The target is a DUF4160 domain-containing protein from Bacteroidota, a member of a family named for its unknown function; the sequence shown may be one domain of a longer protein. The binder is a nanobody, numbered sequentially along the chain shown. Every complex here is modeled by computer, and every binding outcome is a prediction from those models, not a laboratory measurement.

Target: MPKLAIYKTLVFFLYAYDLSERMHVHVSNTKSRKGKSAKIWLDTLEVFEQGSLTSKEINTEVKLLEKYGPQIAKRITEFATEGKINVLHLS

Starting binder: QVQLQESGGGLVQAGDSLRLSCTTSGSISSFVTIGWFRQAPGEEREFGASINDDGEIKYADSVKGRFTISRDNAKNTVYLQMNSLKAEDTAVYYCAALELIRSGGLHLKTYWGQGTQVTVSS

Predicted structure:
């Protein structure tokens, strides 16, 4: 599971098979190991699956994507090209 | 339909140089990344070198220092200068490009060339 970015306990990631779909990211909380990830479209920032994340966590993720979306999208293109990612640590 | 066309492959001796070219049918500046991959017999295709739209260049460790990627936007061409060739560099070399397209949302589209054979004899 390639990680794209980390903010505290929130991890933004993708699966290789996501590369053929409309660009989106998965987000999970490391505190909730069995929780289901959220899914967010990168072009609209629409959350299309909330998973096990709280409304507060979702709001945080959307704000981070508003700010860092282009950098996260760049990590996706790097993964698609090289098969590796340098994880972006958000603040 | 974007088309990529490689040229410049051939048979050379170890220590020789070769320059590969990849021409595109559209504007090269429309790609977020363009680069070179290679596939040796019986192996998986592997990354060689790339240039992204910010001008950042990356190389696989196995070719770093020996291969140089460059591009000429006016000619819609990307080059791979391969110096100090080794038998281990024998492979089919593919040009590939990535484009962000909007078709029912934002998608990443990959285009591949047909490949050009490079054979390095010892």
């Amino acid at each position: 599971m390639p990680k794209l970015a980390i903010y505290k306990t929130l991890v933004f990631f993708l699966y290789a098979y996501d590369l053929s779909e409309r660009m989106h990211v998965h987000v999970s909380n490391t505190k909730s190991r069995k929780g289901k990830s959220a899914k967010i479209w990168l072009d609209t920032l629409e959350v299309f699956e909330q998973g096990s994340l709280t409304s507060k966590e979702i709001n945080t993720e959307v704000k981070l994507l508003e700010k860092y979306g282009p950098q996260i999208a760049k990590r996706i293109t790097e993964f698609a090209t090289e098969g590796k990612i340098n994880v972006l640590h958000l603040s | 339909q974007v088309q990529l066309q490689e040229s410049g492959g051939g048979l050379v001796q170890a220590g020789d140089s070769l320059r590969l070219s990849c021409t595109t049918s559209g504007s090269i500046s429309s790609f977020v990344t363009i680069g070179w991959f290679r596939q040796a017999p019986g192996e998986e295709r592997e990354f060689g070198a790339s240039i992204n739209d910010d001008g950042e260049i990356k190389y696989a460790d196995s070719v770093k220092g020996r291969f140089t990627i460059s591009r000429d936007n006016a000619k819609n061409t990307v080059y791979l200068q391969m110096n100090s060739l080794k038998a281990e560099d024998t492979a089919v070399y593919y040009c590939a490009a990535l484009e962000l397209i909007r078709s029912g949302g934002l998608h990443l589209k990959t285009y591949w060339g047909q490949g050009t054979q490079v054979t390095v004899s010892s």

The site on the target combines a helical stretch, from Lys74 to Glu82, with a loop at Glu21, Arg22 and Met23, and with Asp43 nearby. It is mixed in character: Lys74 is positive, Glu78 and Glu82 are negative, and Thr77, Ala80, Thr81 and Met23 offer small or nonpolar surface.

In the starting model, the binder's CDR2 supplies most of the charge. Asp54 and Glu56 form salt bridges with target Lys74, and Lys58 pairs with target Glu78 and Glu82. CDR3 covers the loop: Leu100 and Leu106 rest against Met23, and His107 sits over Glu21 and Arg22. Val32 and Thr33 in CDR1, with framework Phe37 and Phe47, touch the helix around Thr77 and Thr81. Each candidate below changes the parent, meaning the best design so far.

## Candidate 1: Asp54Tyr

The substitution is Asp54Tyr in CDR2, and it ranks about level with the parent, which stays in place. Asp54 forms a salt bridge with target Lys74. Tyr54 gives up that charge pairing but lies against the same lysine. An aromatic ring can make favorable contact with a lysine side chain, which may offset the lost salt bridge; Glu56 also remains in the binder as an acidic partner.

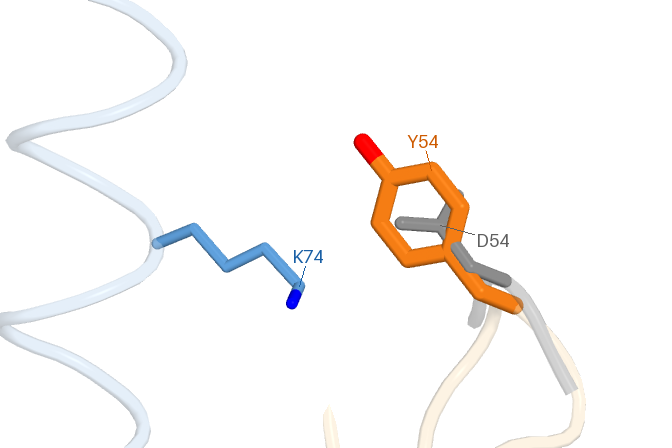
Close-up of Asp54Tyr with target Lys74; the old side chain is gray, the new one orange and the target residue blue. Dashes in these pictures mark polar contacts in a single prediction; the text goes by what most predictions agree on, which may be fewer bonds.

## Candidate 2: Leu100Arg

Here CDR3 changes by Leu100Arg, and predicted binding is far weaker. The parent is kept. Leu100 is a nonpolar residue resting against target Met23, itself nonpolar. With arginine there, the model gives no reliable placement of the side chain, so no replacement contact can be described. A likely reason is that a long, charged group is a poor substitute for leucine beside methionine.

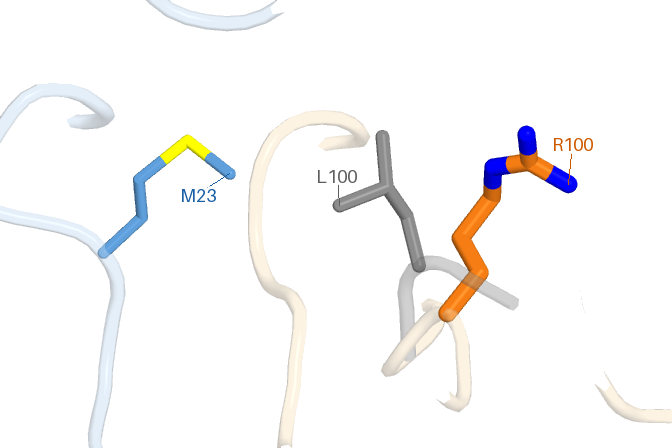
Close-up of Leu100Arg beside target Met23.

## Candidate 3: Thr110Phe

Thr110Phe, near the end of CDR3, is expected to help: it ranks better and becomes the new parent. Thr110 has no lasting contact with the target, whereas Phe110 reaches target Ala80 and rests on it. Leu108 loses its contact with target Thr77 in exchange. The plausible gain is nonpolar contact from a large aromatic ring against a small nonpolar residue, in a place where threonine contributes nothing directly.

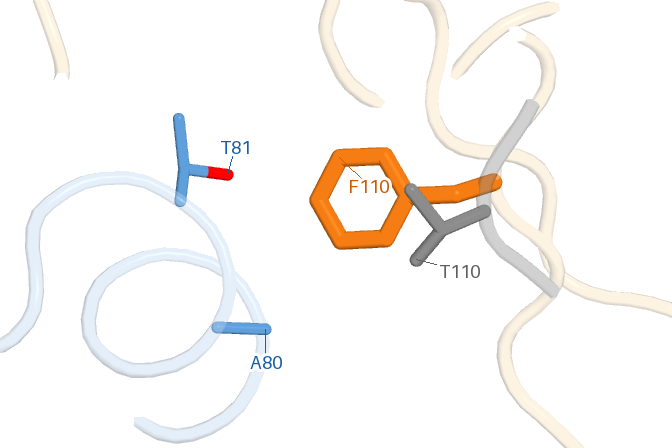
Close-up of Thr110Phe with target Ala80 and Thr81.

## Candidate 4: Leu98Asn and Leu106Ile

Two CDR3 substitutions arrive together, Leu98Asn and Leu106Ile, and computed binding goes down by a large margin. The parent, with Phe110, is unchanged. In it, Leu98 lies against target Thr77. Leu106 touches Met23 and Asp43 with its side chain, while its backbone hydrogen-bonds to both residues. Neither new side chain is placed reliably. Asparagine brings polarity to a nonpolar position, which may hurt, but the pair cannot show which change matters more.

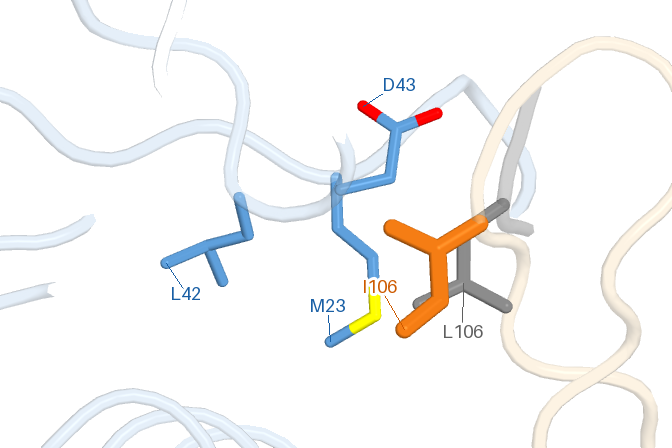
Close-up of Leu106Ile with target Met23, Leu42 and Asp43.

## Candidate 5: Asp54Gly and Leu106Arg

Asp54Gly in CDR2 is combined with Leu106Arg in CDR3. The predicted effect is strongly negative, and the parent stands. Asp54 loses its side chain, and with it the salt bridge to target Lys74. Leu106, which covers Met23 and Asp43, becomes long and positively charged. The model does not settle on a dependable position for either residue. Arginine's charge may suit the Met23 side of this contact poorly, though the two effects are not separated.

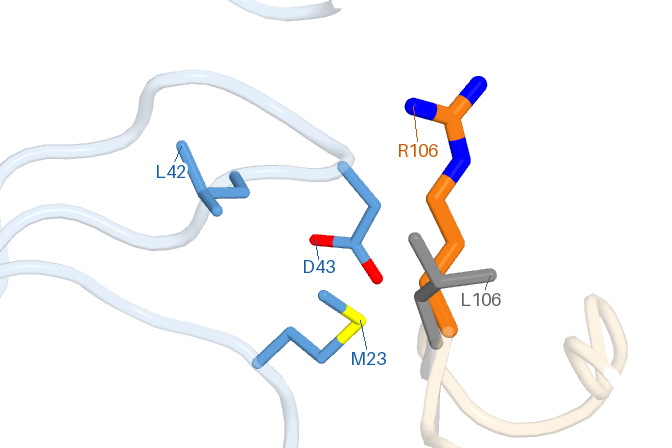
Close-up of Leu106Arg, laid onto the earlier design's pose, with target Met23, Leu42 and Asp43.

## Candidate 6: Leu98Phe

Leu98Phe stands alone in CDR3 and ranks far worse than the parent, which is retained. Leu98 rests against target Thr77; Phe98 instead meets Ala80 and Thr81. Elsewhere in the loop, His107 loses its contact with Glu21 and Leu108 loses Met23. The larger ring probably does not fit where leucine sits, and the neighboring losses suggest that the rest of CDR3 pays for it.

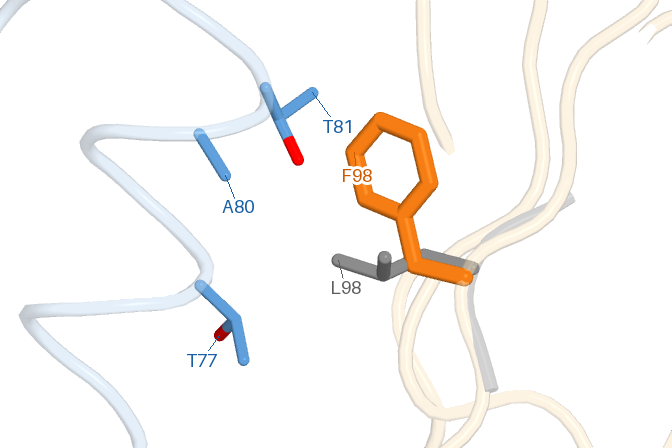
Close-up of Leu98Phe with target Thr77, Ala80 and Thr81.

## Candidate 7: Gly105Arg

With Gly105Arg in CDR3, predicted binding is much weaker, and the parent is not replaced. Gly105 has only marginal contact with target Arg22 and Asp43, so little direct interaction is at stake. The arginine has no trustworthy modeled position. Size is the simplest suspect: glycine has no side chain, and this part of the loop may lack room for a large one.

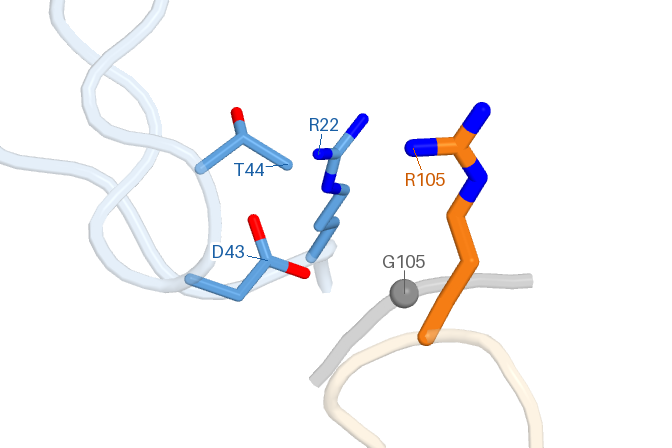
Close-up of Gly105Arg, laid onto the earlier design's pose, with target Arg22, Asp43 and Thr44.

## Candidate 8: Ile34Val and His107Tyr

Ile34Val in CDR1 and His107Tyr in CDR3 come as a pair. The predicted effect is positive, and both substitutions pass into the new parent. Residue 34 has no lasting target contact before or after. His107 touches target Glu21 and Arg22, and its side chain hydrogen-bonds to the backbone of Arg22. Tyr107 keeps the two contacts but not that hydrogen bond. The listed contacts therefore do not explain the gain, nor do they say which substitution brings it.

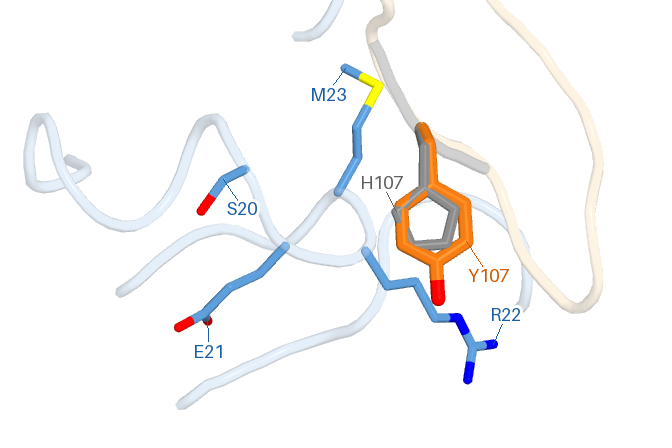
Close-up of His107Tyr with target Ser20, Glu21, Arg22 and Met23.

## Candidate 9: Asp54Pro

Asp54Pro returns to CDR2 and leaves the computed ranking essentially unchanged, so Asp54 remains in the parent. The aspartate's salt bridge with target Lys74 disappears, and proline makes no lasting contact of its own. Since Glu56 also pairs with Lys74 in the parent, the site may tolerate the loss of one acidic partner.

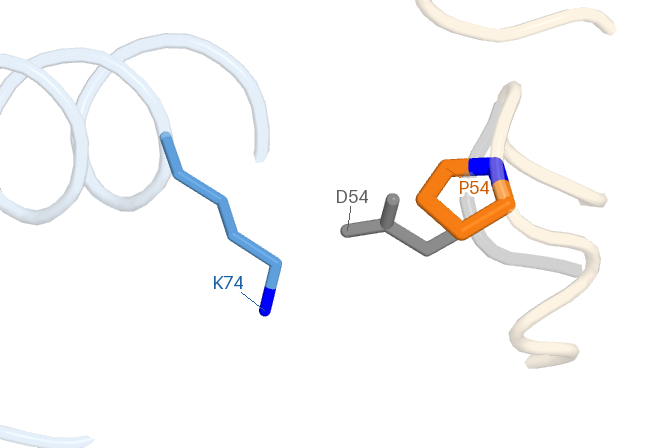
Close-up of Asp54Pro with target Lys74.

## Candidate 10: Asn52Glu and Leu100Ile

This candidate joins Asn52Glu in CDR2 to Leu100Ile in CDR3. It ranks better, and both substitutions are carried forward. Asn52 has slight contact with target Lys74. Glu52 forms a salt bridge with that lysine and lies against Glu78, although its negative charge is also close to Glu78 and Glu82. Ile100 keeps Leu100's contact with Met23 and adds Thr77. Fuller contact at both positions may contribute, but the credit cannot be divided.

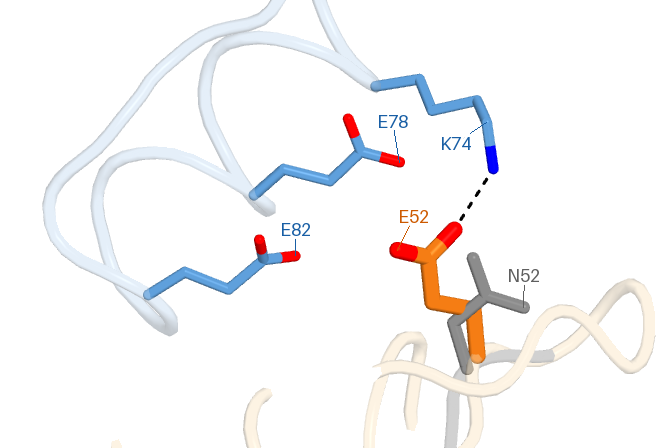
Close-up of Asn52Glu with target Lys74, Glu78 and Glu82.

## Candidate 11: Lys58Arg and Tyr107Arg

Lys58Arg in CDR2 and Tyr107Arg in CDR3 are expected to hurt badly together, and the parent stays. Arg58 preserves the salt bridges with target Glu78 and Glu82, though its closest packing shifts from Glu82 to Glu78. Arg107 still touches Glu21 and Arg22. So the contacts look largely intact and do not account for the size of the drop. One possible factor is the new positive charge beside target Arg22.

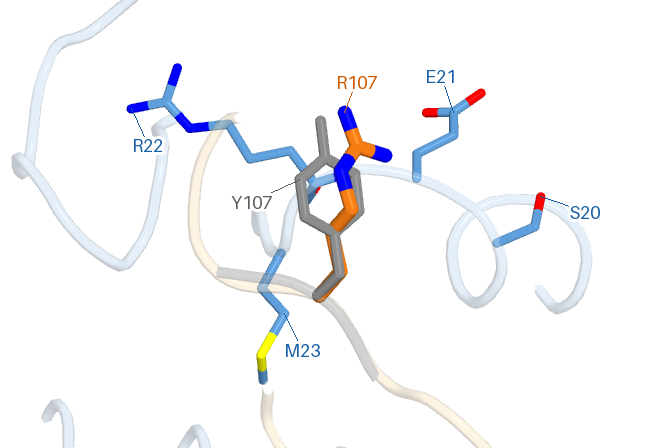
Close-up of Tyr107Arg with target Ser20, Glu21, Arg22 and Met23.

## Candidate 12: Ser50Ile and Ile100Met

Ser50Ile in CDR2 is paired with Ile100Met in CDR3, and the result ranks worse, though not drastically so. The parent is kept. Ser50 has minor contact with target Thr81, while Ile50 leans on Glu82, a nonpolar side chain against a charged one. Met100 keeps Met23 but loses Thr77. Other contacts are exchanged: Thr33, Leu108 and Phe110 gain some, while Val32, Phe47 and Glu52 lose some. The mismatch at Glu82 may matter, but the pair leaves this open.

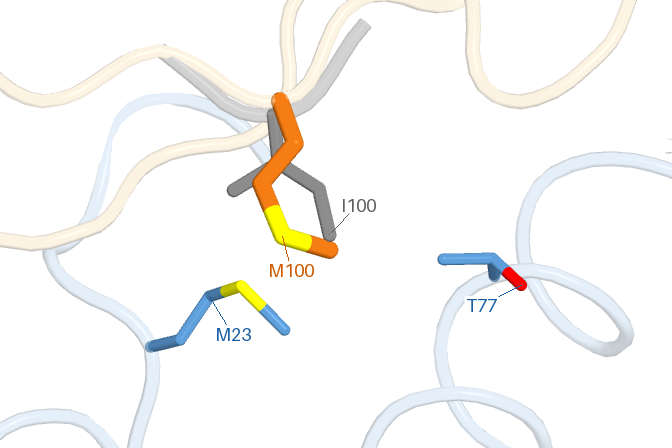
Close-up of Ile100Met with target Met23 and Thr77.

## Candidate 13: Glu52Gln

Glu52Gln removes a charge from CDR2 at almost constant size, and predicted binding is about the same. Glu52 stays in the parent. The salt bridge with target Lys74 gives way to hydrogen bonds with Lys74 and Glu78, and contact with Glu78 persists. Losing the attraction to lysine may be balanced by losing the repulsion from Glu78 and Glu82.

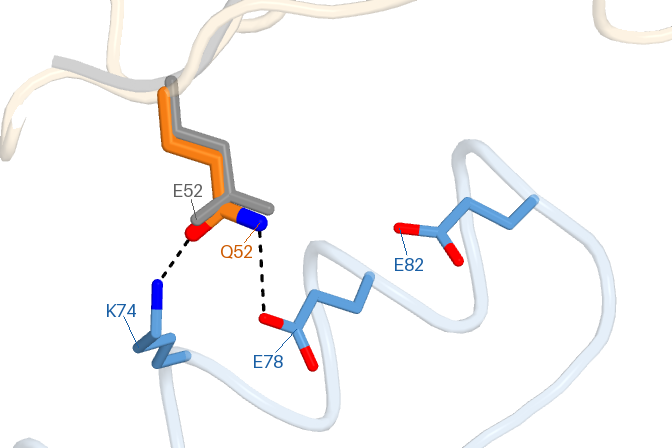
Close-up of Glu52Gln with target Lys74, Glu78 and Glu82.

## Candidate 14: Tyr107Met

A single CDR3 substitution, Tyr107Met, sends computed binding sharply down, and the parent holds its place. Tyr107 covers target Glu21 and Arg22; Met107 leaves both and rests against Asp43. Val32 also loses Thr77, Glu52 loses its packing against Glu78, and Ile100 loses Met23. Methionine has neither the aromatic ring nor the polar group of tyrosine, which may be why it fails to hold the charged pair.

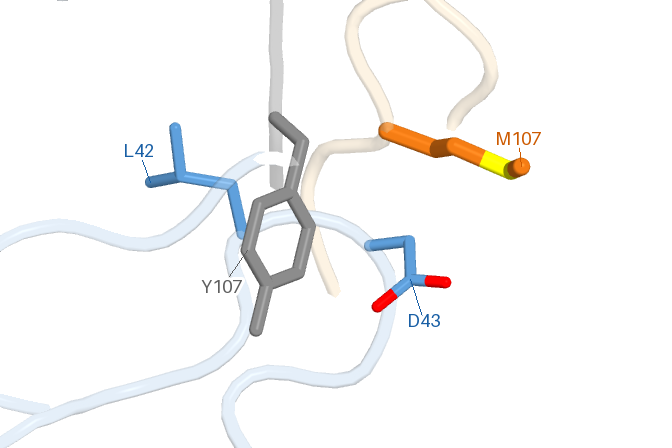
Close-up of Tyr107Met, with the old binder laid onto the new pose, and target Leu42 and Asp43.

## Candidate 15: Lys58Arg and Gly105Asp

Lys58Arg in CDR2 and Gly105Asp in CDR3 are made together, and this candidate ranks far worse. The parent does not change. Lys58 pairs with target Glu78 and Glu82, and arginine would keep its positive charge. Gly105 has only faint contact with Arg22 and Asp43; aspartate adds a side chain and a negative charge close to Asp43. That repulsion could contribute, but neither new residue has a dependable modeled position, and their effects remain joined.

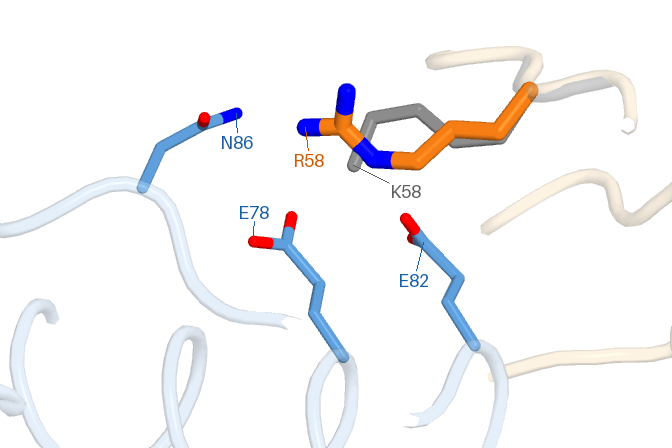
Close-up of Lys58Arg, laid onto the earlier design's pose, with target Glu78, Glu82 and Asn86.

## Candidate 16: Val32Leu and Tyr107Trp

Val32Leu in CDR1 and Tyr107Trp in CDR3 both enlarge a side chain. Predicted binding is far weaker, and the parent remains. Val32 touches target Thr77, and Tyr107 covers Glu21 and Arg22. The model places neither replacement reliably. Crowding is a reasonable suspicion, since both residues grow, but nothing here tells which one is responsible.

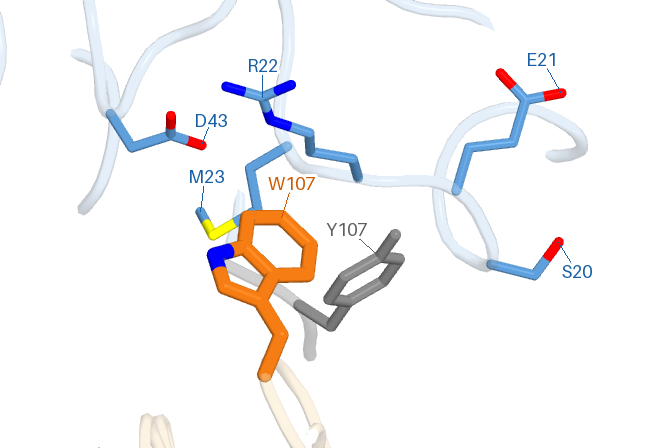
Close-up of Tyr107Trp, laid onto the earlier design's pose, with target Ser20, Glu21, Arg22, Met23 and Asp43.

## Candidate 17: Glu52Arg and Leu98Thr

Glu52Arg in CDR2 reverses a charge, and Leu98Thr in CDR3 shortens a side chain and makes it polar. Together they are expected to hurt severely, so the parent is retained. Arg52 lies along target Lys74, positive against positive, and hydrogen-bonds to Thr77. Thr98 gives up Leu98's contact with Thr77 for a slight one with Thr81. Repulsion at Lys74 and lost nonpolar contact are both plausible causes, and they cannot be told apart.

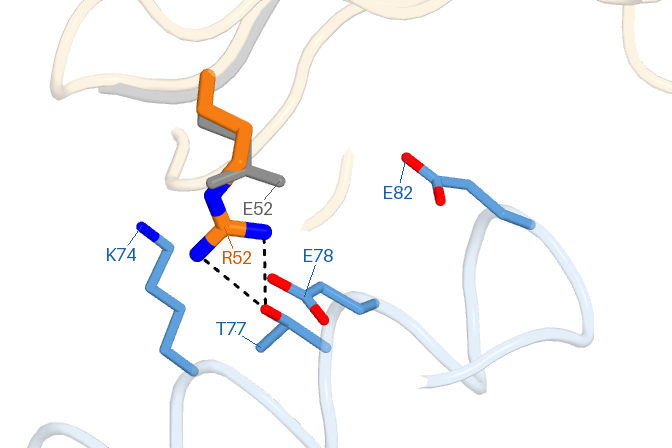
Close-up of Glu52Arg with target Lys74, Thr77, Glu78 and Glu82.

## Candidate 18: Glu52Tyr

Glu52Tyr in CDR2 makes no clear difference to the predicted ranking, and the parent keeps its glutamate. The salt bridge with target Lys74 is gone, but Tyr52 rests against both Lys74 and Glu78 and hydrogen-bonds to Glu82. Broad contact from a neutral aromatic residue that can also hydrogen-bond may make up for the missing charge.

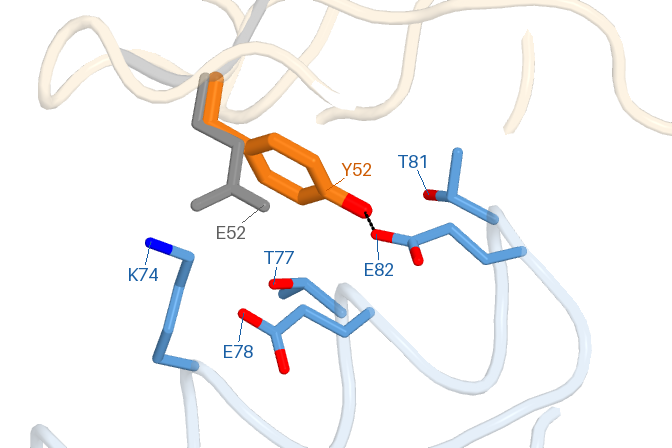
Close-up of Glu52Tyr with target Lys74, Thr77, Glu78, Thr81 and Glu82.

## Candidate 19: Glu52Arg and Leu98Val

Glu52Arg in CDR2 is joined to Leu98Val in CDR3, and the predicted effect is strongly negative. The parent stands. Arg52 again sets a positive charge against target Lys74. Val98, nonpolar but shorter than leucine, loses Thr77 and has only light contact with Thr81. Val32 also loses Thr77, while Phe110 gains Thr81. Valine's shorter reach may matter, but the charge reversal is a second possible cause.

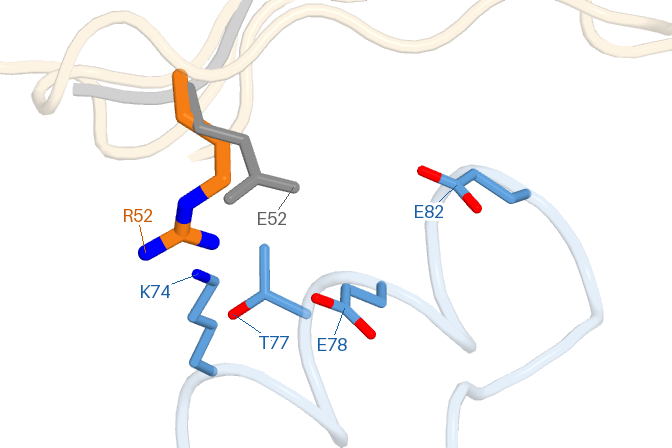
Close-up of Glu52Arg with target Lys74, Thr77, Glu78 and Glu82.

## The design that remains

The overall best is the parent formed at candidate 10. It differs from the starting binder by Ile34Val, Asn52Glu, Leu100Ile, His107Tyr and Thr110Phe, and its computed ranking is far better than the start.

Final binder: QVQLQESGGGLVQAGDSLRLSCTTSGSISSFVTVGWFRQAPGEEREFGASIEDDGEIKYADSVKGRFTISRDNAKNTVYLQMNSLKAEDTAVYYCAALEIIRSGGLYLKFYWGQGTQVTVSS

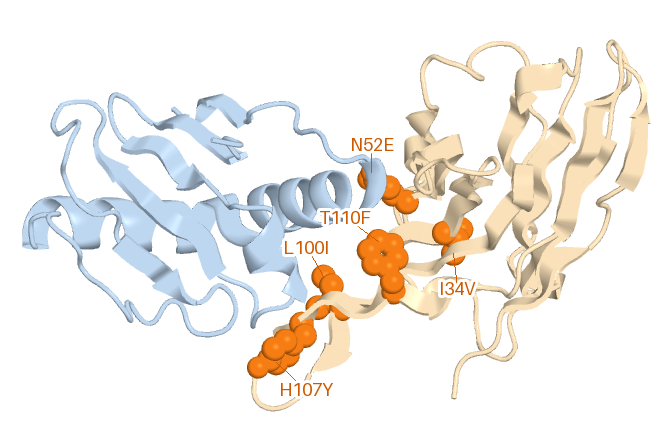
The whole final complex, with the target pale blue, the binder pale orange, and the side chains that differ from the start as orange spheres.

## What this target wants from a binder

The predictions favor a tightly fitted CDR3 above all. Position 98 favors leucine against target Thr77: phenylalanine alone is far worse, and asparagine, threonine and valine fare just as badly, though each comes with another substitution. Position 100 favors a nonpolar branched residue against Met23; arginine is strongly disfavored, while methionine's result is clouded by its partner. Leu106 is best left alone, although both attempts to change it are paired. Gly105 is best kept as glycine, since arginine alone is costly and aspartate does poorly in a pair.

Position 107 favors tyrosine over Glu21 and Arg22. Methionine alone is far worse, and arginine and tryptophan fail in pairs. Position 110 rewards a large aromatic residue against Ala80, the clearest single gain.

CDR2 is more forgiving. Acidic residues suit Lys74, yet position 54 accepts tyrosine or proline, and position 52 accepts glutamine or tyrosine. Arginine at 52 is a risk beside Lys74, though it is tested only alongside changes to Leu98. Lys58 matches Glu78 and Glu82, and arginine there appears only in failing pairs, so its own effect stays unknown. The predictions advise against charge or extra bulk in the CDR3 contacts, and suggest trying new variety at positions 52 and 54 first.